# Heavy-chain and light-chain changes in an antibody against a ROK family protein

The target is a ROK family protein from Gammaproteobacteria, possibly one domain of it.

Target sequence: MDDCHISAICKAANKGDLLATEVIEHVGRYLGKAISIAINLFNPQKVVIAGEIIEADKILLPAIQGCINTQVLKNFRQNLPVVTSQLDHQSAIGAFALAKRAMLNGVLLQRLLEN

Starting antibody, heavy chain then light chain, each numbered sequentially as shown: VH: QVQLVQSGAEVKKPGSSVKVSCKASGGSVSRAKIGWVRQAPGQGLEWVGSVVSALGLTNYARKFQGRVTITADKSSNIAYMELTSLRFEDTAVYYCARTEPLPVKSGSGRYVHAMAVWGQGTTVTVSS VL: QSALTQPPSASGSPGQSVTISCTGTYNDVGIFNYISWYQQHAGKVPKLMIFEVSERPSGVPDRFSGSKSGNTASLTVSGLQAEDEADYYCSSYVYATGTYVFGGGTKLTVL

A model of the two together, with the target as the first chain:
């Protein structure tokens, strides 16, 4: 059920729907904060984001990059690729779980679907 | 076309509160982002905050956090900005503004963050 | 203090072109295309002139144009007319916080 709604939200956001865009941007800010904490803790060489929400990556990734630019130690964010992966929902490599956790903070999703 | 009509001028004492209204016609406040921008006499534009009431999302400028509450009422189609603990420097004209979905040259419409429609402004004077 | 830096004034003669700059950071100007420009005549409400760096709303003359290079956005007013005398503000949507910032404004004088 949630996966069907996520794709619909991503499609609407990619076509310029205000409510869907605001949802994706809010998720991106939440994910960006979590990713920034993880980068500062682990100093990774790469960040991989997976899950159905990456369908709206043109909206999502800039939000994440914006948080990294302000919250991550300069030495850790220098030359740090942040990419998406089309791995299935049951397995992924890297930081993929961050995308799914942000969607489970689902107050905004519930409100979008109710409207 | 969407129009925004604001409540009338207010004179308030320091320490009190003001609640300015912004009524929309020709479009919904609940499905839009309604922003509030103020301008002190002789000064520039200063963003106060915004609401997307259909999602319950508010954002406030750091300067106003703790003193401002921005809401919108779907049934009346009115947005509100309430500013508490008023100070003399809160004397300003307060504008509401609405974002619009605007066409982009790439041929696909998309939501943009620009404030296209503005109310007439509400003068709030803080005086003892 | 404003997060976006504009010159406090600019001037030009009728028929000339004037460019107003708006300098910010990578996060508010450089990486994103959420730059808007607003015109405000004395005693009037602001009017959106440019959005998304370079797009014009319906009804705005094509002599108003916008651009961006690096962390600096620019508004160019060509074919300057007396009615262009106004204050001009750049604005950015700060994606990382979901907030907006305005430049300090530029008073454009037509000589």
């Amino acid at each position: 059920m949630d996966d069907c709604h996520i794709s619909a939200i991503c499609k609407a956001a990619n076509k310029g729907d205000l409510l869907a865009t605001e949802v994706i941007e809010h998720v991106g800010r939440y994910l960006g904060k979590a990713i920034s904490i993880a980068i500062n803790l682990f100093n990774p060489q790469k960040v991989v984001i997976a899950g159905e929400i990456i369908e709206a990556d043109k909206i999502l990734l800039p939000a994440i990059q914006g948080c990294i630019n302000t919250q991550v130690l300069k030495n850790f964010r220098q030359n740090l690729p942040v990419v998406t992966s089309q791995l299935d929902h049951q397995s992924a490599i890297g930081a993929f779980a961050l995308a799914k956790r942000a969607m489970l903070n689902g107050v905004l999703l519930q409100r979008l679907l109710e409207n | 076309q969407v129009q925004l009509v604001q409540s009338g001028a207010e004179v308030k004492k320091p320490g009190s509160s003001v609640k300015v209204s912004c009524k929309a016609s020709g479009g919904s406040v609940s499905r839009a982002k309604i922003g509030w921008v103020r301008q002190a006499p002789g000064q520039g534009l200063e963003w106060v905050g915004s609401v997307v009431s259909a999602l319950g999302l508010t954002n406030y400028a750091r300067k106003f956090q703790g003193r401002v509450t921005i809401t919108a009422d779907k049934s009346s189609n009115i947005a509100y900005m309430e500013l508490t603990s008023l100070r003399f420097e809160d004397t300003a004209v307060y504008y509401c503004a609405r974002t619009e979905p605007l066409p982009v040259k790439s041929g696909s419409g998309r939501y943009v963050h620009a404030m296209a429609v503005w109310g007439q402004g509400t003068t709030v004077t803080v005086s003892s | 203090q404003s997060a976006l830096t504009q010159p406090p004034s600019a001037s030009g003669s009728p028929g000339q072109s004037v460019t107003i700059s708006c300098t910010g950071t990578y996060n508010d100007v450089g990486i994103f295309n959420y730059i808007s420009w607003y015109q405000q005549h004395a005693g009037k409400v602001p009017k959106l002139m440019i959005f998304e760096v370079s797009e014009r709303p319906s009804g705005v003359p094509d002599r108003f144009s916008g651009s961006k290079s690096g962390n600096t956005a620019s508004l160019t007013v060509s074919g300057l007319q007396a009615e262009d005398e106004a204050d001009y503000y750049c604005s950015s949507y700060v994606y990382a916080t979901g907030t907006y910032v305005f430049g300090g404004g530029t008073k454009l004088t037509v000589l």

Every structure here is a computer model, and every outcome is judged from those modelled interfaces, not measured in a laboratory.

## Heavy-chain p.Gly109Phe + light-chain p.Tyr93Leu + light-chain p.Ala96Pro

Q: The starting antibody is the first current lead. Its heavy-chain Gly109 lies lightly against target Lys15 and Gly16. Light-chain Tyr93 hydrogen-bonds to target Glu25 and Arg29 and packs against Glu25, while light-chain Ala96 packs on target Gly66. What happens when all three change?

A: Predicted affinity falls, and the current lead stays. Phe109 only grazes Lys15, Leu93 has no steady target contact, and Pro96 moves to Cys67 and Thr70. Light-chain Tyr95 also loses its backbone hydrogen bond to Arg29, though heavy-chain Arg110 now packs on Gly16. Leucine has no polar group to replace tyrosine's hydrogen bonds, which probably contributes, but the three changes are not separated.

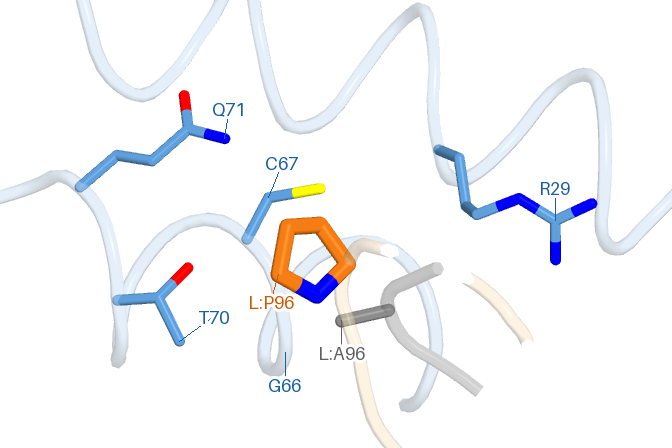
Light-chain p.Ala96Pro, with the old side chain in gray, the new one in orange and target Arg29, Gly66, Cys67, Thr70 and Gln71 in blue. In every panel, a dashed line is a polar contact in that particular model; a bond that most other predictions lack is treated as absent in the text.

## Heavy-chain p.Gly56Pro + p.Leu57Ile + p.Tyr111Trp

Q: In the current lead, heavy-chain Gly56 lightly touches target Arg111, and Leu57 packs on His26 and Leu108. Tyr111 shares a backbone-to-backbone hydrogen bond with Gly16, packs on Gly16, Leu18 and Thr21, and hydrogen-bonds to Glu22. How does this triple mutant compare?

A: The modelled interaction gets weaker, so nothing is carried forward. Pro56 loses steady contact, Ile57 packs on Glu22 and His26, and Trp111 keeps the backbone bond while packing on Asp17 and Leu18. Heavy-chain Leu55 and Arg110 even gain packing, on Glu22 and Gly16 respectively. The contacts alone do not explain the drop; proline's rigidity in place of flexible glycine may play a part.

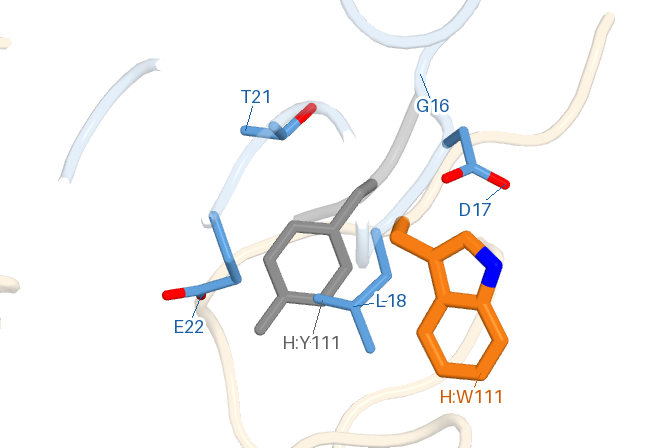
Heavy-chain p.Tyr111Trp beside target Gly16, Asp17, Leu18, Thr21 and Glu22.

## Light-chain p.Tyr26Gln + p.Tyr93Trp + p.Ala96Phe

Q: Light-chain Tyr26 packs on target Asn69. Tyr93 hydrogen-bonds to Glu25 and Arg29 and packs on Glu25, and Ala96 packs on Gly66. What do a polar residue at 26 and larger aromatic ones at 93 and 96 do?

A: This mutant is predicted to bind less well than the current lead, which is kept. Gln26 makes only slight contact with Asn69. Trp93 still packs on Glu25 but without the hydrogen bonds, and Phe96 reaches both Gly66 and Cys67. Losing the polar contacts of Tyr93 may outweigh the added packing, though no single change can be blamed.

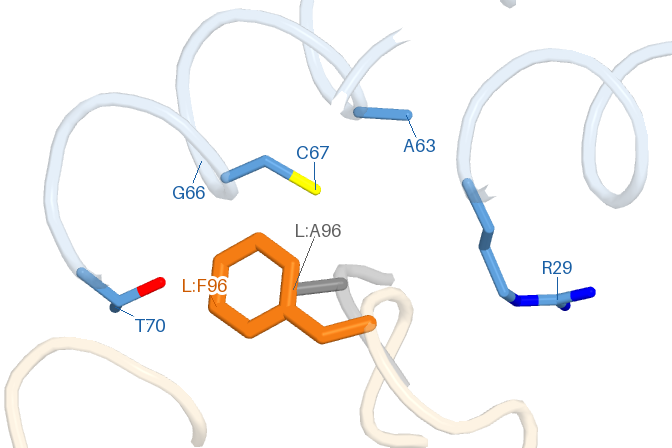
Light-chain p.Ala96Phe beside target Arg29, Ala63, Gly66, Cys67 and Thr70.

## Heavy-chain p.Tyr111Trp + light-chain p.Ile31Asp + light-chain p.Ala96Leu

Q: Heavy-chain Tyr111 holds Gly16 by a backbone-to-backbone hydrogen bond, packs on Gly16, Leu18 and Thr21, and hydrogen-bonds to Glu22. Light-chain Ile31 packs on target Gln65, and light-chain Ala96 on Gly66. Does this combination help?

A: Predicted affinity falls again, and the current lead is unchanged. Trp111 keeps its backbone bond and packs on Asp17 and Leu18, while Asp31 has no steady contact. Leu96 gains a backbone hydrogen bond to Arg29 and packs on Gly66, Cys67 and Thr70. Heavy-chain Leu55 and Arg110 also pick up Glu22 and Gly16. One plausible cost is the charged aspartate, which cannot replace isoleucine's greasy packing.

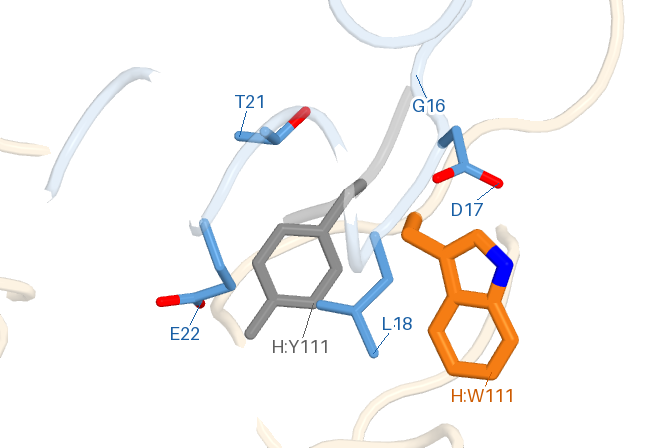
Heavy-chain p.Tyr111Trp beside target Gly16, Asp17, Leu18, Thr21 and Glu22.

## Heavy-chain p.Tyr111Arg

Q: Here heavy-chain Tyr111, with its contacts to target Gly16, Leu18, Thr21 and Glu22, is replaced on its own. What does a long, positively charged side chain do there?

A: The modelled interaction stays about as strong, and the current lead is kept. Arg111 itself has no steady target contact. Its neighbors take up the work: heavy-chain Arg110 forms a backbone-to-backbone hydrogen bond with Lys15, and Val112 packs on Leu18 and Thr21. Those new contacts probably offset the lost ones.

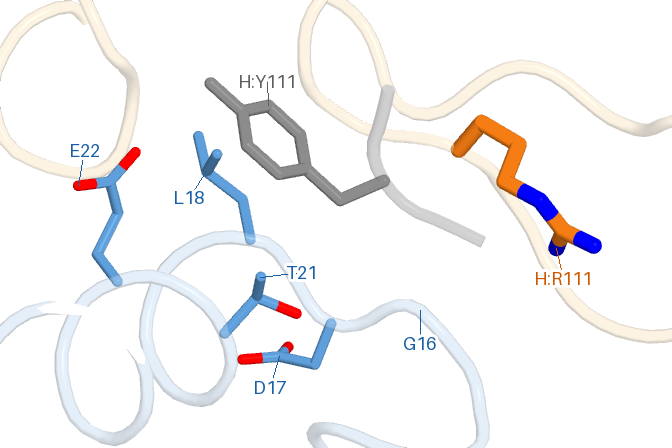
Heavy-chain p.Tyr111Arg beside target Gly16, Asp17, Leu18, Thr21 and Glu22.

## Heavy-chain p.Leu57Phe

Q: Heavy-chain Leu57 packs on target His26 and Leu108. What follows when an aromatic ring takes its place, with nothing else altered?

A: Predicted affinity rises, and this mutant becomes the current lead. Phe57 packs on Glu22 and His26 rather than His26 and Leu108, while heavy-chain Tyr111 gives up its packing on Gly16. The larger, flat ring may make a better partner for His26.

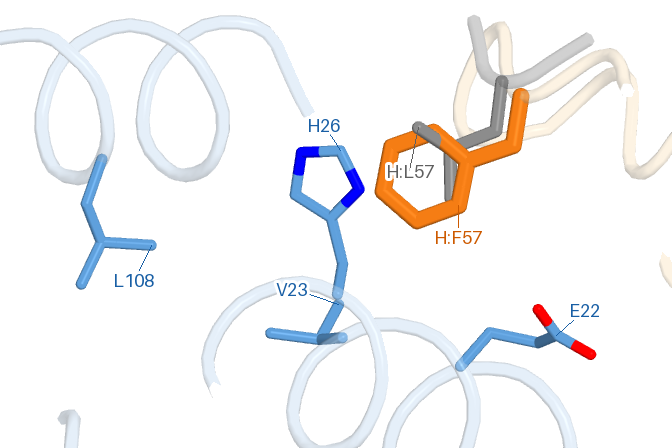
Heavy-chain p.Leu57Phe beside target Glu22, Val23, His26 and Leu108.

## Heavy-chain p.Phe57Tyr + heavy-chain p.Arg110Gly + light-chain p.Tyr93Trp

Q: In the new lead, heavy-chain Phe57 packs on target Glu22 and His26, and Arg110 lightly touches Gly16. Light-chain Tyr93 hydrogen-bonds to Glu25 and Arg29 and packs on Glu25. What does changing all three do?

A: The modelled interaction weakens, so Phe57, Arg110 and Tyr93 remain. Tyr57 keeps the packing of Phe57, Gly110 forms a backbone-to-backbone hydrogen bond with Ala13, and Trp93 retains only its packing on Glu25. Heavy-chain Tyr111 regains Gly16. Light-chain Tyr95 packs on Arg29 and its side chain hydrogen-bonds to the backbone of Ile59, but it leaves Pro62, and Ala96 leaves Gly66 and Cys67. The missing Tyr93 hydrogen bonds are a likely, though unisolated, cost.

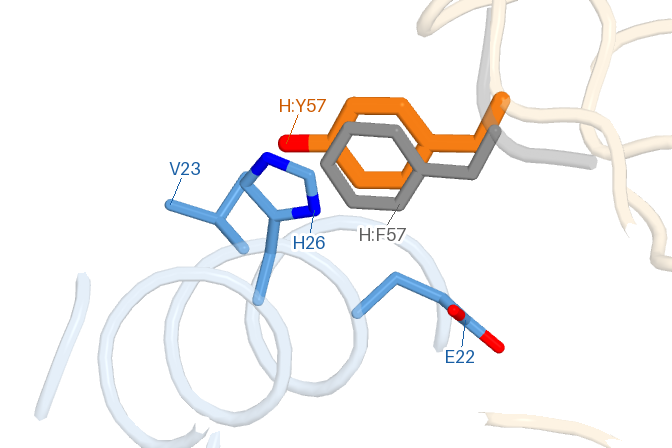
Heavy-chain p.Phe57Tyr beside target Glu22, Val23 and His26.

## Heavy-chain p.Leu55Phe + heavy-chain p.Phe57Tyr + light-chain p.Thr97Asp

Q: Heavy-chain Leu55 packs on target Leu19 and Val23, and its near neighbor Phe57 on Glu22 and His26. Light-chain Thr97 only brushes Arg29. How does this mutant fare?

A: Predicted affinity falls sharply, and the current lead stands. Phe55 keeps both of Leu55's partners and Asp97 still just brushes Arg29, but Tyr57 loses steady contact. Light-chain Tyr95 gains a side-chain hydrogen bond to the backbone of Ile59, while Ala96 loses Cys67. The bulkier Phe55 may crowd residue 57 away from the target, but the changes are not tested apart.

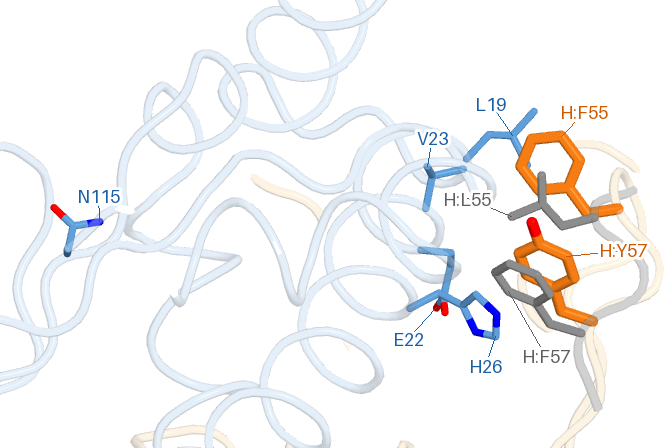
Heavy-chain p.Leu55Phe and p.Phe57Tyr beside target Leu19, Glu22, Val23, His26 and Asn115.

## Heavy-chain p.Leu55Phe + heavy-chain p.Tyr111Arg + light-chain p.Gly98Leu

Q: Heavy-chain Leu55 packs on target Leu19 and Val23, and Tyr111 on Leu18 and Thr21. Light-chain Gly98 sits lightly against Arg29. What if all three are replaced?

A: The modelled interaction becomes far weaker, and the lead does not change. The antibody settles differently on the target. Phe55 keeps its partners, Arg111 has none, and Leu98 packs on Glu25, His26 and Arg29. Heavy-chain Val112 gains Leu18 and Thr21, and light-chain Asn27 hydrogen-bonds to Asn69. Against that, light-chain Tyr93 and Tyr95 both lose hydrogen bonds to Arg29, and Ala96 loses Cys67. Leucine is much larger than glycine and may push the light chain out of place.

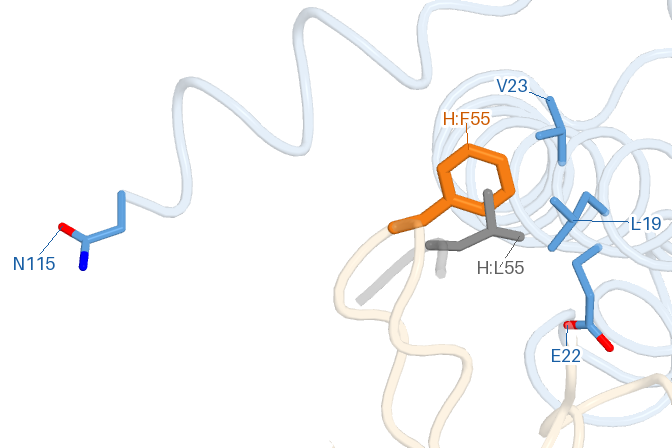
Heavy-chain p.Leu55Phe beside target Leu19, Glu22, Val23 and Asn115.

## Heavy-chain p.Val52Pro

Q: Heavy-chain Val52 packs on target Glu22. What does proline do at this position, alone?

A: Predicted affinity falls, and Val52 is retained. Pro52 has no steady contact and the antibody's placement shifts. Heavy-chain Lys33 loses its salt bridge with Glu22, and Ala54 and Leu55 lose their packing on Leu19. In return, Ala54 makes a backbone hydrogen bond to Glu22, Leu55 packs on His26, and Pro101 packs on Gly16. Losing the pairing of opposite charges is a likely part of the cost.

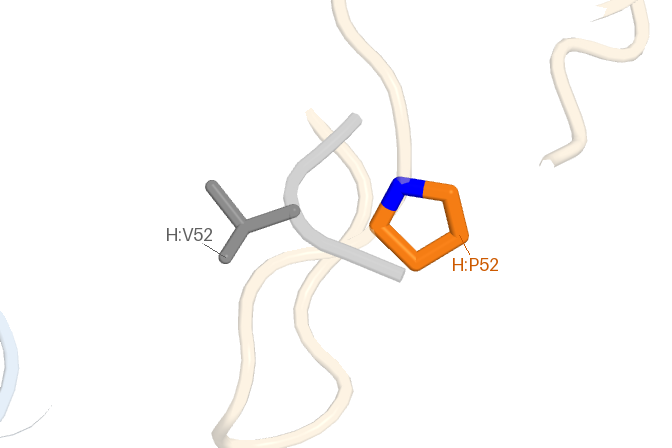
Heavy-chain p.Val52Pro, with the old binder laid onto the new pose and no target residue close enough to be drawn.

## Light-chain p.Tyr95Trp

Q: Light-chain Tyr95 packs on target Glu25, Pro62 and Ala63, and its backbone hydrogen-bonds to Arg29. Does a larger aromatic side chain suit the same spot?

A: By prediction, this single change weakens binding greatly, so Tyr95 stays in the lead. Trp95 keeps the backbone bond and packs on Glu25, Ile59 and Ala63, but no longer on Pro62; light-chain Ala96 also loses Cys67. Tryptophan may simply be too large here.

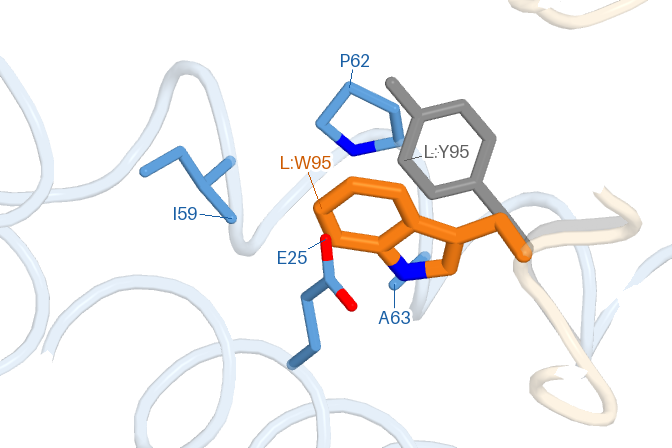
Light-chain p.Tyr95Trp beside target Glu25, Ile59, Pro62 and Ala63.

## Light-chain p.Phe32Leu + p.Val53Asp + p.Tyr95Val

Q: In the current lead, light-chain Phe32 packs on target Gly66, and Val53 has no steady target contact. Tyr95 packs on Glu25, Pro62 and Ala63, with a backbone hydrogen bond to Arg29. What happens when all three change?

A: The modelled interaction gets stronger, and all three changes are carried forward. Leu32 packs on Pro62, Asp53 still touches nothing steadily, and Val95 keeps Pro62, Ala63 and the backbone bond while giving up Glu25. Ala96 loses Cys67. Compact, greasy side chains may suit the nonpolar surface of Pro62 and Ala63, but the gain cannot be assigned to one change.

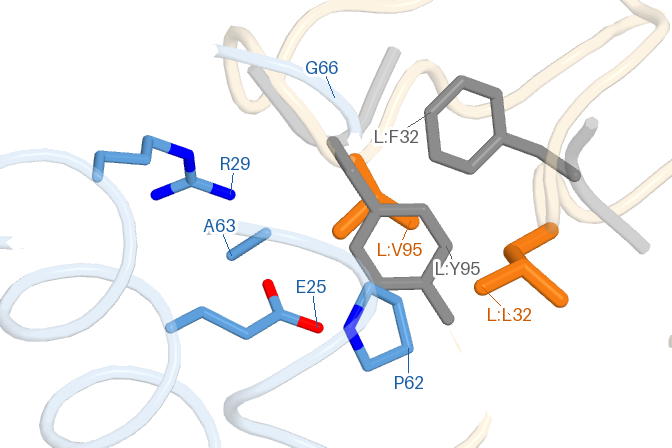
Light-chain p.Tyr95Val and p.Phe32Leu beside target Glu25, Arg29, Pro62, Ala63 and Gly66.

## Heavy-chain p.Phe57Leu

Q: Heavy-chain Phe57 packs on target Glu22 and His26. With the light chain now altered, what does a return to leucine do?

A: Predicted affinity is essentially level, and the lead keeps Phe57. Leu57 packs on His26 but not Glu22. The advantage of phenylalanine may therefore depend on the rest of the interface.

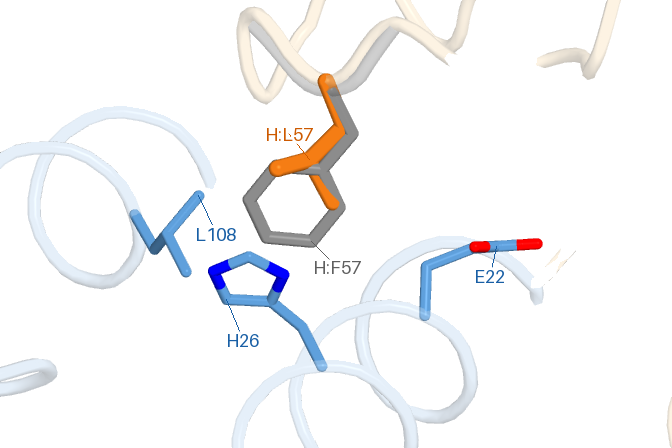
Heavy-chain p.Phe57Leu, with the old binder laid onto the new pose, beside target Glu22, His26 and Leu108.

## Heavy-chain p.Phe57Leu + p.Pro103Glu + p.Ser106Asp

Q: The same leucine is joined by two acidic residues. Heavy-chain Phe57 packs on target Glu22 and His26, whereas Pro103 and Ser106 have no steady target contact. Do the added charges matter?

A: Hardly: the modelled interaction is about as strong as before, and the current lead remains. Leu57 packs on His26 alone, and neither Glu103 nor Asp106 finds a steady partner. Heavy-chain Arg110 packs on Gly16, and Tyr111 regains its backbone-to-backbone bond there. The new charges probably count for little because they lack direct contacts.

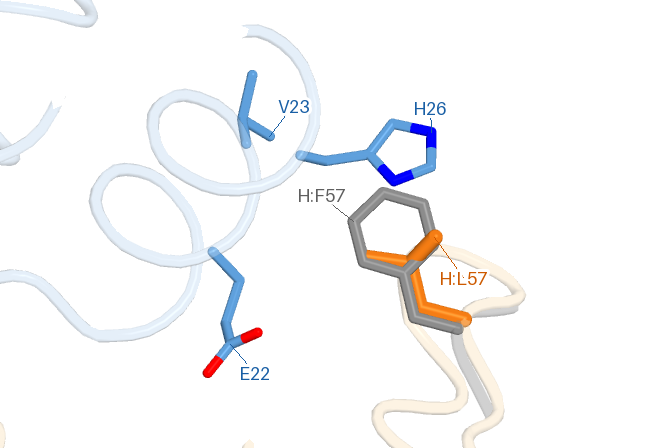
Heavy-chain p.Phe57Leu beside target Glu22, Val23 and His26.

## Heavy-chain p.Gly107Asp + light-chain p.Ile31Val + light-chain p.Val95Phe

Q: Heavy-chain Gly107 and light-chain Ile31 have no steady target contact in the current lead. Light-chain Val95 packs on target Pro62 and Ala63, with a backbone hydrogen bond to Arg29. What does this mutant do?

A: Predicted affinity rises, and the mutant becomes the current lead. Asp107 and Val31 still lack steady contacts. Phe95 packs on Glu25 and Pro62 and keeps the backbone bond. On the heavy chain, Arg110 packs on Gly16, Tyr111 regains its backbone-to-backbone bond with Gly16, and His113 packs on Glu25. Phenylalanine offers more greasy surface than valine, a plausible help, though the changes arrive together.

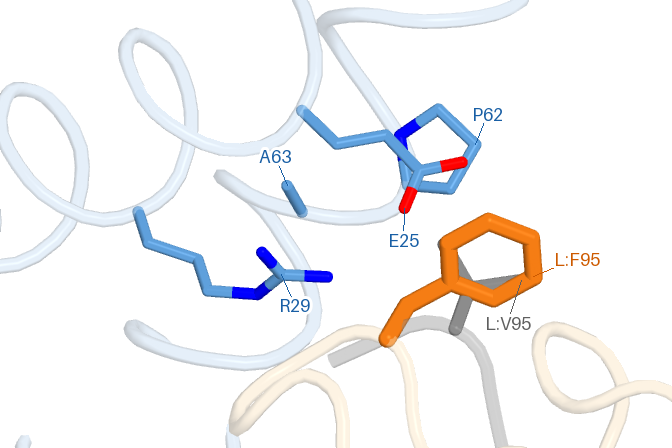
Light-chain p.Val95Phe beside target Glu25, Arg29, Pro62 and Ala63.

## The overall best design

This last mutant is the best of the series, with a modelled interaction far stronger than the starting antibody's. It carries heavy-chain p.Leu57Phe + p.Gly107Asp and light-chain p.Ile31Val + p.Phe32Leu + p.Val53Asp + p.Tyr95Phe.

Final sequence: VH: QVQLVQSGAEVKKPGSSVKVSCKASGGSVSRAKIGWVRQAPGQGLEWVGSVVSALGFTNYARKFQGRVTITADKSSNIAYMELTSLRFEDTAVYYCARTEPLPVKSDSGRYVHAMAVWGQGTTVTVSS VL: QSALTQPPSASGSPGQSVTISCTGTYNDVGVLNYISWYQQHAGKVPKLMIFEDSERPSGVPDRFSGSKSGNTASLTVSGLQAEDEADYYCSSYVFATGTYVFGGGTKLTVL

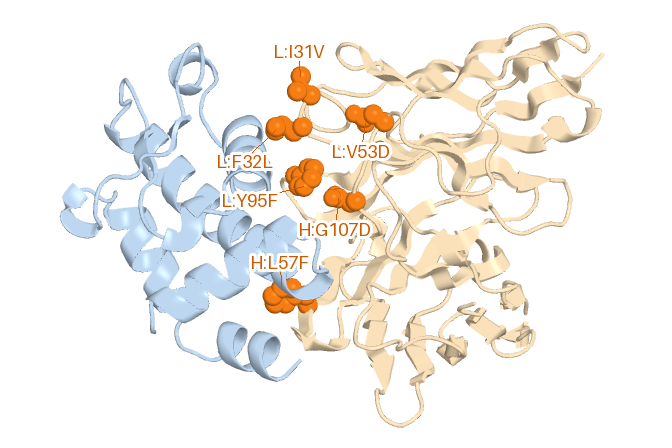
The whole final complex, with the target in pale blue, the binder in pale orange and the side chains that differ from the start as orange spheres.

## What this target wants from a binder

On the heavy chain, the predictions favor keeping Lys33 paired with target Glu22 and Val52 packed beside it; proline at 52 disrupts both. Leu55 suits target Leu19 and Val23, and phenylalanine there appears only in much weaker mutants, always with other changes. Position 57 wants a greasy side chain against His26. Phenylalanine first beats leucine, then merely matches it, so the preference is modest. Tyr111 makes many contacts, yet arginine alone costs little, so it looks less essential than it appears.

On the light chain, Tyr93 is best left to hydrogen-bond with Glu25 and Arg29: leucine and tryptophan lose those bonds, and every mutant carrying them is weaker, though never by that change alone. Position 95 favors a nonpolar side chain against Pro62. Valine and phenylalanine both occur in improved mutants, while tryptophan alone is strongly unfavorable. Leucine at 32 also appears in an improved mutant. Small Ala96 seems a safe choice, since proline, phenylalanine and leucine appear only in weaker combinations, as does leucine in place of Gly98.